What a Binder Needs on the Helix Face of a KTSC Domain

The surface this binder covers is mostly greasy: one face of a helix, lined with large nonpolar and aromatic side chains, with a strand on one side and loops at the edges. A few charged residues sit among the greasy ones. The target is the KTSC domain-containing protein from Alphaproteobacteria, and the binder is a small helical protein of 94 residues. Everything here, structures and changes in binding alike, is computed, not measured.

Target sequence: MTYVQSSALEQVSYDSDAQTLVATFRDSGRTYVYDDVPMEVYDGLLFADSLGAYFNTHIRDRFLYREI
Starting binder sequence: GRFTLEELLERYRRLPFSPRELAARHLYLLARARRDPRFAPVAEAALERYRRLRAARGEGDDDIPAEQRLAMMEEHFGRHPERAEAYGLRVLRQ

Here is the predicted structure of the unmutated complex.
Amino acid sequence: MTYVQSSALEQVSYDSDAQTLVATFRDSGRTYVYDDVPMEVYDGLLFADSLGAYFNTHIRDRFLYREI
Amino acid sequence: GRFTLEELLERYRRLPFSPRELAARHLYLLARARRDPRFAPVAEAALERYRRLRAARGEGDDDIPAEQRLAMMEEHFGRHPERAEAYGLRVLRQ
């Protein structure tokens, strides 16, 4: 598996009241909950040219998370 | 808005909009189409351009499909219209 494909998103949801982002990744099928994700970051994700690239740069290693 | 319906359609077919701009405009046009169905073709034109631009950049198949991304935007910006305005201000104003 290439590193580019590990960033491909299958599904993302965001709860603005809780500031939690839930992401499922296409290659692994695994789902993670990211805590304390500001709404501005989610706005940026929605408008990014590449969701996976944006996620890797601004979310993956910037917020605490757990697998669910 | 600023333009007649036909002028808007021509702009979405011709002018070089980024995927971000097209996504924001599609959301606005869907909202307008609920009140005035004549805007549905313009909303579809923006979506079609978005799909083509994503495909040309090689991003469509590796990311969430365009229709799913736009649905996510509609859900989110429907709950936060002030943020939708910030991302689509000048073209989407009436």

In the starting model, the binder's helix 4 lies along the target's helix. Its M72, M73, H76 and F77 meet the target's L46, and M73 and F77 also reach F47. Binder R20 and A24, on helix 2, touch F47 as well. On helix 5, R83 and Y87 reach the target's D43. In the loop before helix 4, binder I64 rests against L9, E10, V12 and L51, while R57 pairs with D49.

Each mutant below is compared with the parent, meaning the best design at that point. A mutant predicted to bind better becomes the new parent; otherwise the parent stays.

Is the H76I mutant worth pursuing for binding? H76, on helix 4, sits against the target's Y14, M39, Y42 and L46 and hydrogen-bonds to D43.
Result: No, it is predicted to bind far worse, and the parent stays. The model finds no reliable placement for I76, so its contacts can't be read. Isoleucine is greasy enough for the neighbors but cannot hydrogen-bond to D43, which may be the cost.

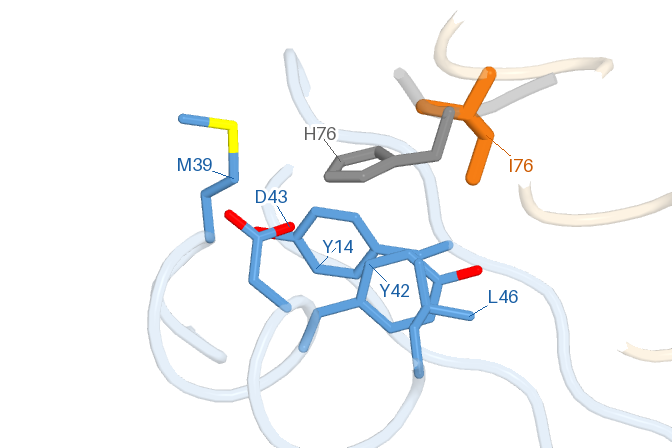
Close-up of H76I, with the old side chain in gray, the new one in orange and the target's Y14, M39, Y42, D43 and L46 in blue. Throughout, dashed lines are the polar contacts of just the one model drawn; the text goes by what most predictions agree on, which may be fewer bonds.

How does the mutant with R54M and R83W bind compared with the parent? R54, on helix 3, hydrogen-bonds to the backbone of the target's D49. R83, on helix 5, touches M39 and forms a salt bridge with D43.
Result: It is predicted to bind more weakly, so the parent stays. M54 has no lasting contact with the target, and W83 keeps only M39. Both substitutions remove a positive charge near an acid, a likely reason, though the two effects can't be separated.

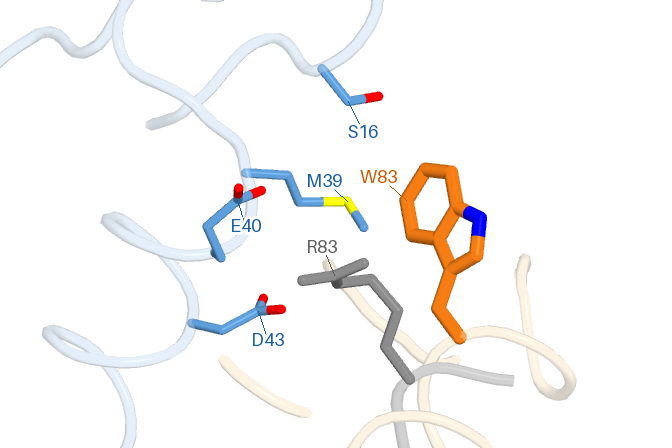
Close-up of R83W, with the target's S16, M39, E40 and D43.

Could G1R boost the binder's avidity for the target? G1 is in the loose start of the chain and touches nothing on the target.
Result: No, binding is predicted to stay about level, and the parent stays. R1 finds no partner either. A charge this far from the interface probably has little to act on.

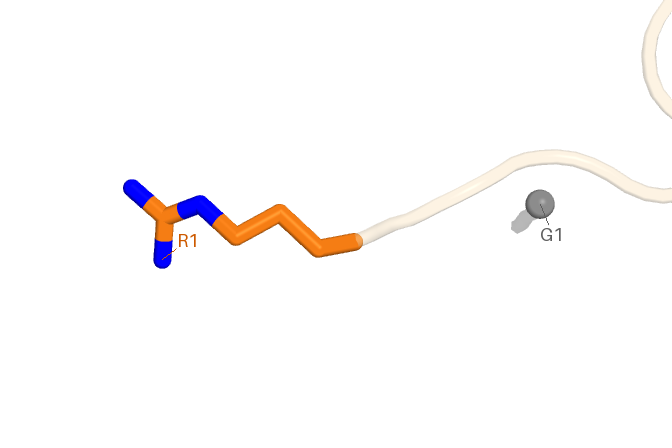
Close-up of G1R, with the old binder laid onto the new pose and no target residue close enough to be drawn.

Is the mutant with R69V and Y87V worth pursuing? R69, on helix 4, hydrogen-bonds to the backbone of the target's A48 and lies against L51. Y87, on helix 5, hydrogen-bonds to D43 and covers part of D43 and F47.
Result: No, the prediction is far worse binding, and the parent stays. Neither valine is placed reliably. Valine is short and cannot hydrogen-bond through its side chain, so both sites probably lose reach, but the pair doesn't show which loss matters more.

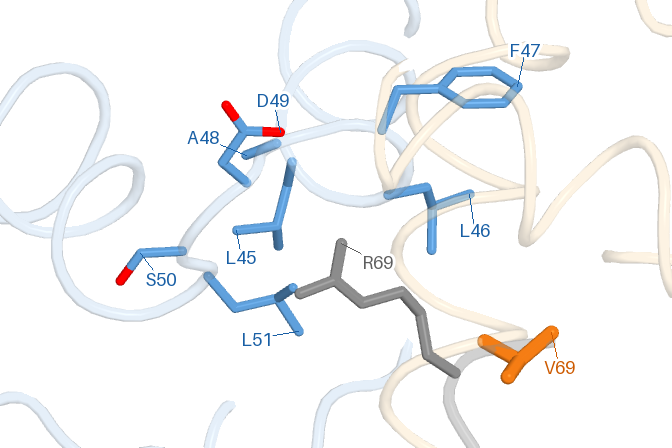
Close-up of R69V, laid onto the earlier design's pose, with the target's L45, L46, F47, A48, D49, S50 and L51.

How does the mutant with R69Q and M73R bind compared with the parent? R69 makes the contacts just described; M73, also on helix 4, nestles against the target's L46 and F47.
Result: It is predicted to bind about as the parent does, and the parent stays. Q69 keeps L51 but loses the hydrogen bond to A48. R73 keeps L46, adds a hydrogen bond to that residue's backbone and gives up F47. Gains and losses may roughly cancel.

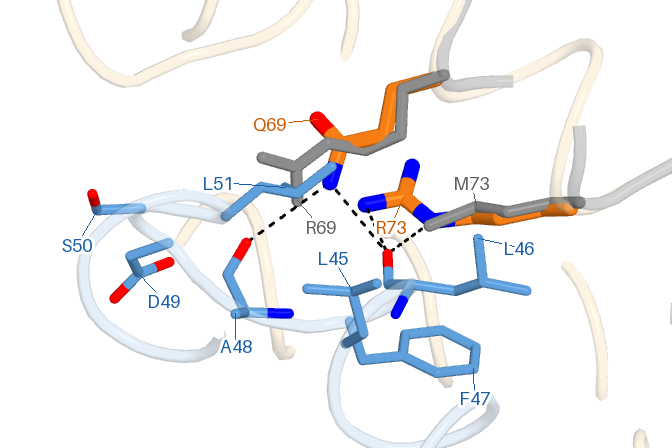
Close-up of R69Q and M73R, with the target's L45, L46, F47, A48, D49, S50 and L51.

Could F77L and R83K together boost avidity? F77, on helix 4, fits against the target's D43, L46 and F47; R83 bridges to D43 and touches M39.
Result: No, they are predicted to reduce binding, and the parent stays. L77 keeps only a slight contact with F47, while K83 holds both M39 and the salt bridge. Leucine is smaller than phenylalanine and has no ring, so lost greasy contact is a plausible cause, though the pair doesn't prove it.

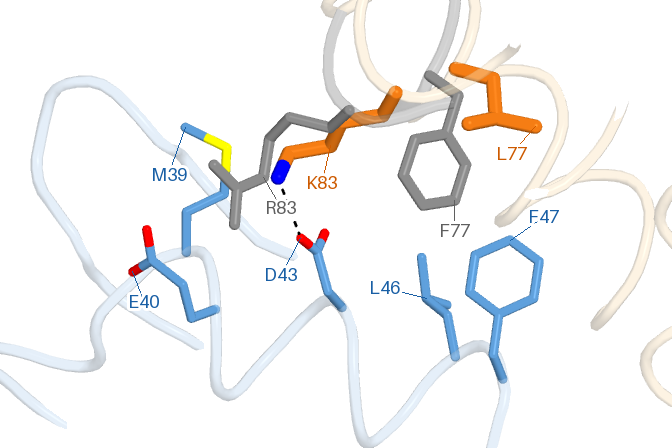
Close-up of R83K and F77L, with the target's M39, E40, D43, L46 and F47.

Is the mutant with A23L and M73I worth pursuing? A23, on helix 2, has no lasting contact with the target; M73 touches L46 and F47.
Result: Yes, it is predicted to bind better, and it becomes the new parent. L23 now reaches F47, while I73 keeps L46 and lets F47 go. The larger greasy side chain at 23 may help cover F47, but the two substitutions came together, so neither can take the credit alone. The model also loses the R57 to D49 salt bridge and the Y87 hydrogen bond to D43.

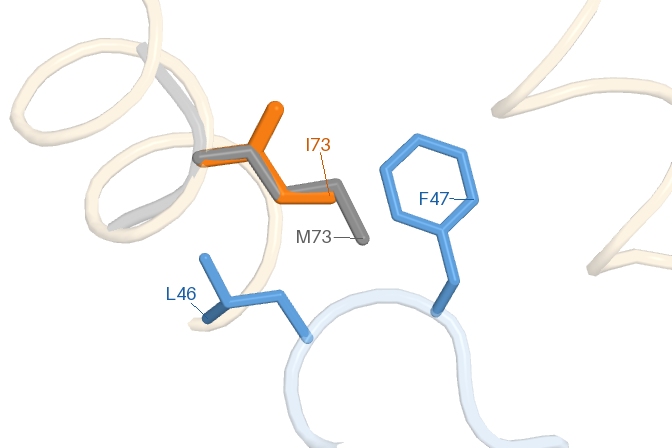
Close-up of M73I, with the target's L46 and F47.

How does the mutant with R20M and D61L bind compared with the parent? R20, on helix 2, lies against the target's F47. D61, in the loop before helix 4, hydrogen-bonds to R26 through its own backbone.
Result: It is predicted to bind more weakly, so the parent stays. M20 still touches F47, but L61 has no lasting contact. Trading an acid for a greasy side chain near the positively charged R26 may hurt, though R20M can't be ruled out as a cause.

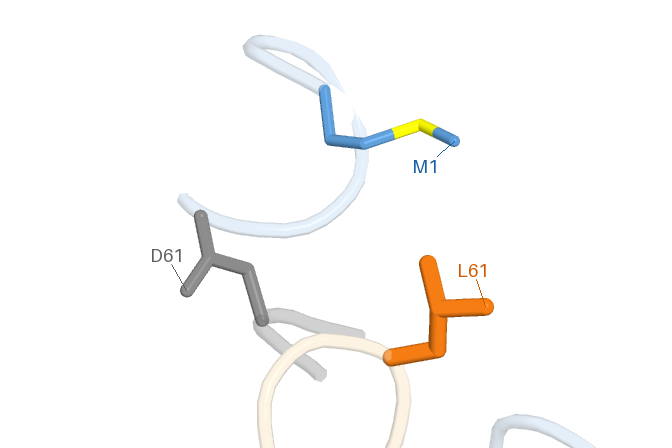
Close-up of D61L, with the old binder laid onto the new pose and the target's M1 drawn.

Could I64K and R69E boost avidity? I64, in the loop, rests on the target's L51. R69 touches L51 too and hydrogen-bonds to the backbone of L46 and A48.
Result: No, binding is predicted to be far weaker, and the parent stays. Neither new residue is placed reliably. The likely trouble is charge: a lysine arrives where a greasy side chain sat, and R69's charge is reversed. The pair doesn't separate the two.

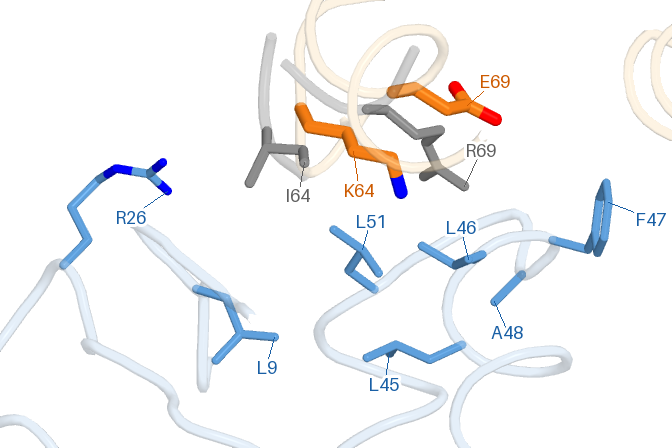
Close-up of R69E and I64K, with the target's L9, R26, L45, L46, F47, A48 and L51.

Is the L23W mutant worth pursuing? L23, on helix 2, now lies against the target's F47.
Result: No, it is predicted to bind far worse, and the parent stays. W23 loses the contact with F47. Tryptophan is greasy but much larger than leucine, so it may not fit the space.

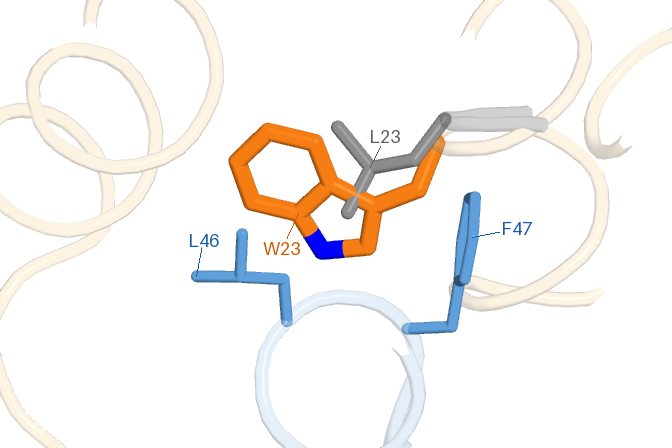
Close-up of L23W, with the target's L46 and F47.

How does the I73Y mutant bind compared with the parent? I73, on helix 4, sits against the target's L46.
Result: It is predicted to bind far more weakly, and the parent stays. Y73 actually gains contacts, touching L46 and F47 and hydrogen-bonding to the backbone of L46. However, L23 loses F47, perhaps because the bulky ring crowds it out. More contacts at one position don't guarantee a better interface.

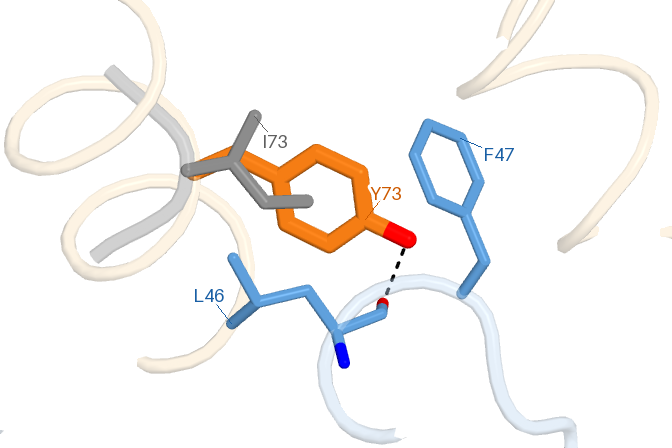
Close-up of I73Y, with the target's L46 and F47.

Could R83M boost avidity? R83 still touches the target's M39 and bridges to D43.
Result: No, it is predicted to reduce binding greatly, and the parent stays. M83 keeps M39 but, being uncharged, cannot pair with D43. Y87 gains a hydrogen bond to the backbone of D43, which evidently doesn't make up for the loss in the model.

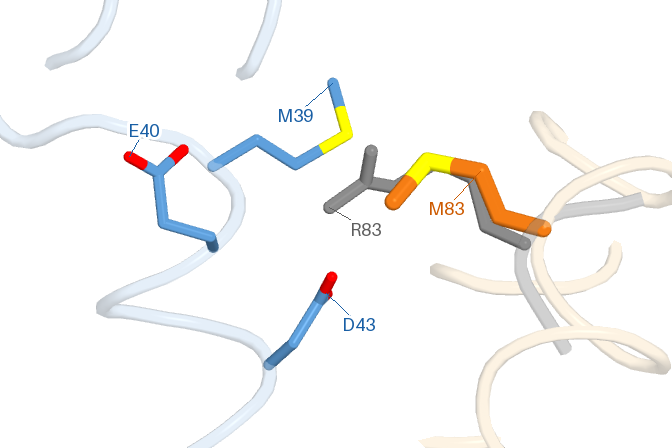
Close-up of R83M, with the target's M39, E40 and D43.

Is the M72G mutant worth pursuing? M72, on helix 4, fills space against the target's V12 and L46.
Result: No, the prediction is far worse binding, and the parent stays. G72 is not placed reliably. Glycine has no side chain to cover V12 and L46, which probably leaves a gap.

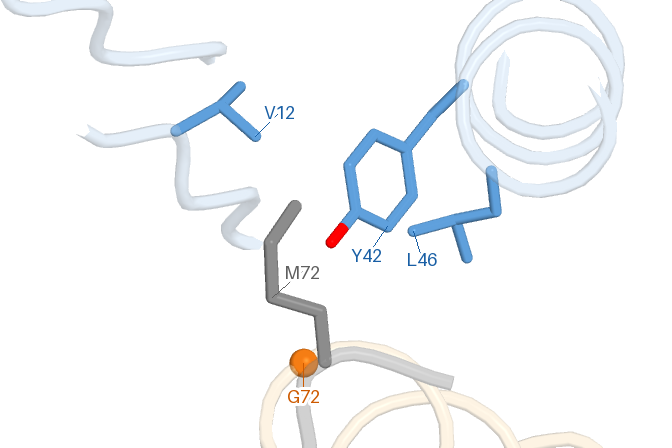
Close-up of M72G, with the target's V12, Y42 and L46.

How does the R83L mutant bind compared with the parent? The arginine's contacts are again M39 and the salt bridge with D43.
Result: It is predicted to bind far more weakly, and the parent stays. L83 holds on to M39 only. As with methionine, the greasy contact survives and the charge is gone, which likely explains the drop.

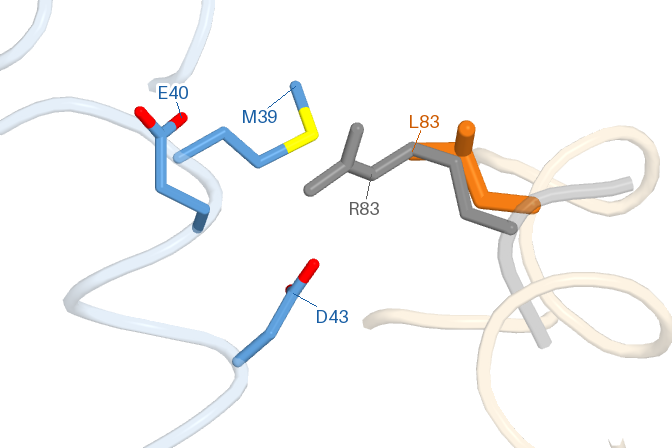
Close-up of R83L, with the target's M39, E40 and D43.

Could R83K boost avidity, now tested by itself? It replaces one positive side chain with another at the site facing the target's M39 and D43.
Result: No, it is predicted to reduce binding greatly, and the parent stays. K83 keeps M39, but the salt bridge is absent in this model, and binder F77 loses D43. Positive charge alone seems not to be enough; arginine's larger, flatter charged group may suit the site better.

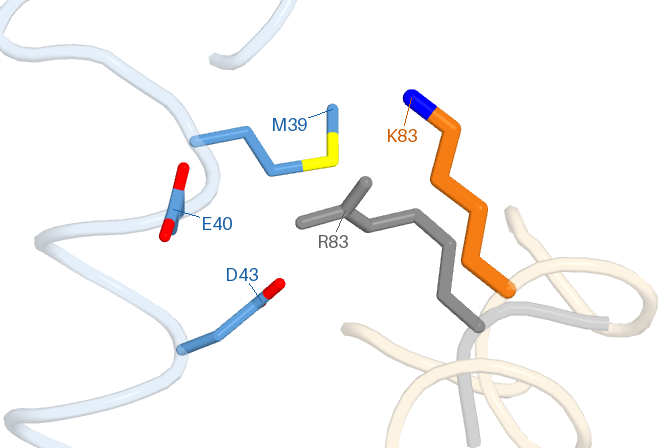
Close-up of R83K, with the target's M39, E40 and D43.

Is the L23F mutant worth pursuing? L23 is the helix 2 residue that touches the target's F47.
Result: No, it is predicted to bind far worse, and the parent stays. F23 loses F47, although I64 gains a contact with L9. Like tryptophan, phenylalanine is a bulkier, ringed side chain, and probably fits poorly here.

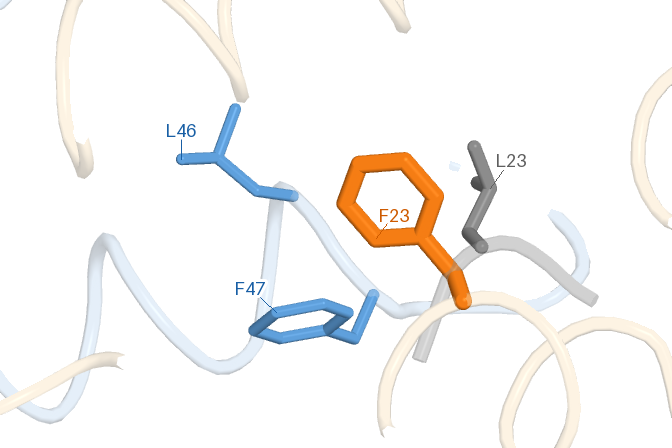
Close-up of L23F, with the target's L46 and F47.

How does the G58A mutant bind compared with the parent? G58 is in the loop after helix 3 and touches nothing on the target.
Result: It is predicted to bind more tightly, and it becomes the new parent. A58 touches nothing either. Elsewhere, R54 gains a hydrogen bond to the backbone of D49 and V91 reaches F47, while R69 loses its bond to L46. Alanine is less flexible than glycine, so a steadier loop is possible, but the contacts don't settle the matter.

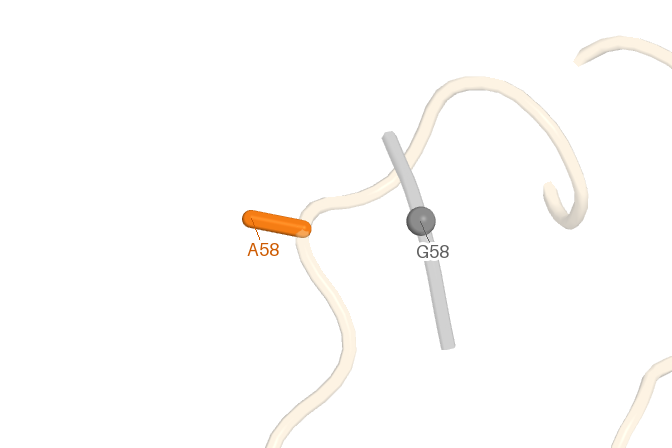
Close-up of G58A, with no target residue close enough to be drawn.

Could Y87L boost avidity? Y87, on helix 5, lies against the target's D43 and F47, with no hydrogen bond to D43 in the current parent.
Result: Yes, it likely boosts binding, and it becomes the new parent. L87 keeps both contacts, while R57 regains its salt bridge with D49 and H76 touches Y14 again. A greasy side chain probably suits F47, and little polar contact was left to lose.

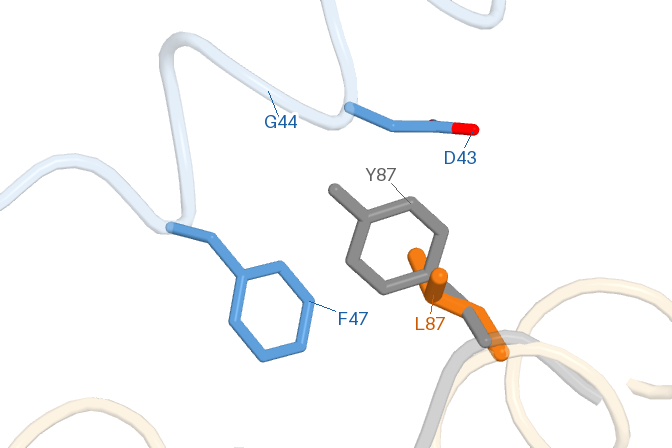
Close-up of Y87L, with the target's D43, G44 and F47.

The last mutant is the best design overall. It carries A23L, M73I, G58A and Y87L, and its predicted binding is far better than the starting design's.

Final binder sequence: GRFTLEELLERYRRLPFSPRELLARHLYLLARARRDPRFAPVAEAALERYRRLRAARAEGDDDIPAEQRLAMIEEHFGRHPERAEALGLRVLRQ

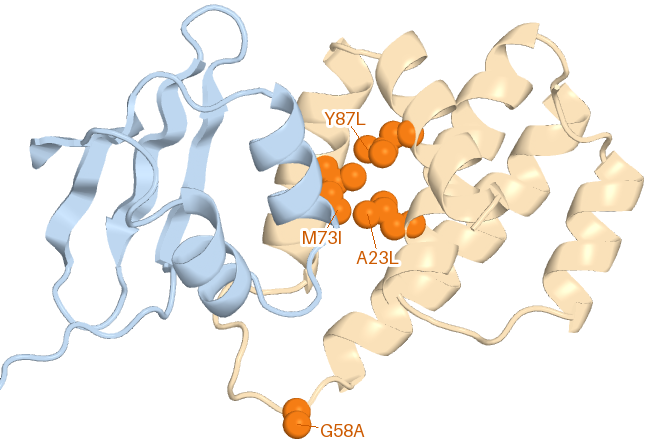
The whole final complex, with the target in pale blue, the binder in pale orange and the side chains that differ from the start as orange spheres.

What the predictions favor is a greasy core with a few well-placed polar contacts around it. The core covers the target's L46 and F47. Position 23 favors leucine over phenylalanine or tryptophan, and 73 favors isoleucine over tyrosine, though the gain from A23L and M73I was only seen jointly. Position 72 needs a real side chain, and methionine serves; glycine does not. Position 87 does well with leucine; valine there was tried only alongside R69V, so its own effect is unknown. Keeping phenylalanine at 77 is sensible, but less certain, since F77L came with R83K.

Around the core, the target's D43 wants partners: arginine at 83, where tryptophan, methionine, leucine and lysine all came out worse, and histidine at 76, where isoleucine did. At the loop edge, the final model has R54 and R57 meeting D49, R69 holding the backbone of A48, and I64 lying against L9, E10 and L51. The paired substitutions there suggest avoiding a lysine at 64 or an acid at 69, without showing which does more harm.

Two habits to avoid are adding bulk where the fit is already close and trading a charged partner for grease beside an acid. And as G58A shows, a position that never touches the target can still matter in the prediction.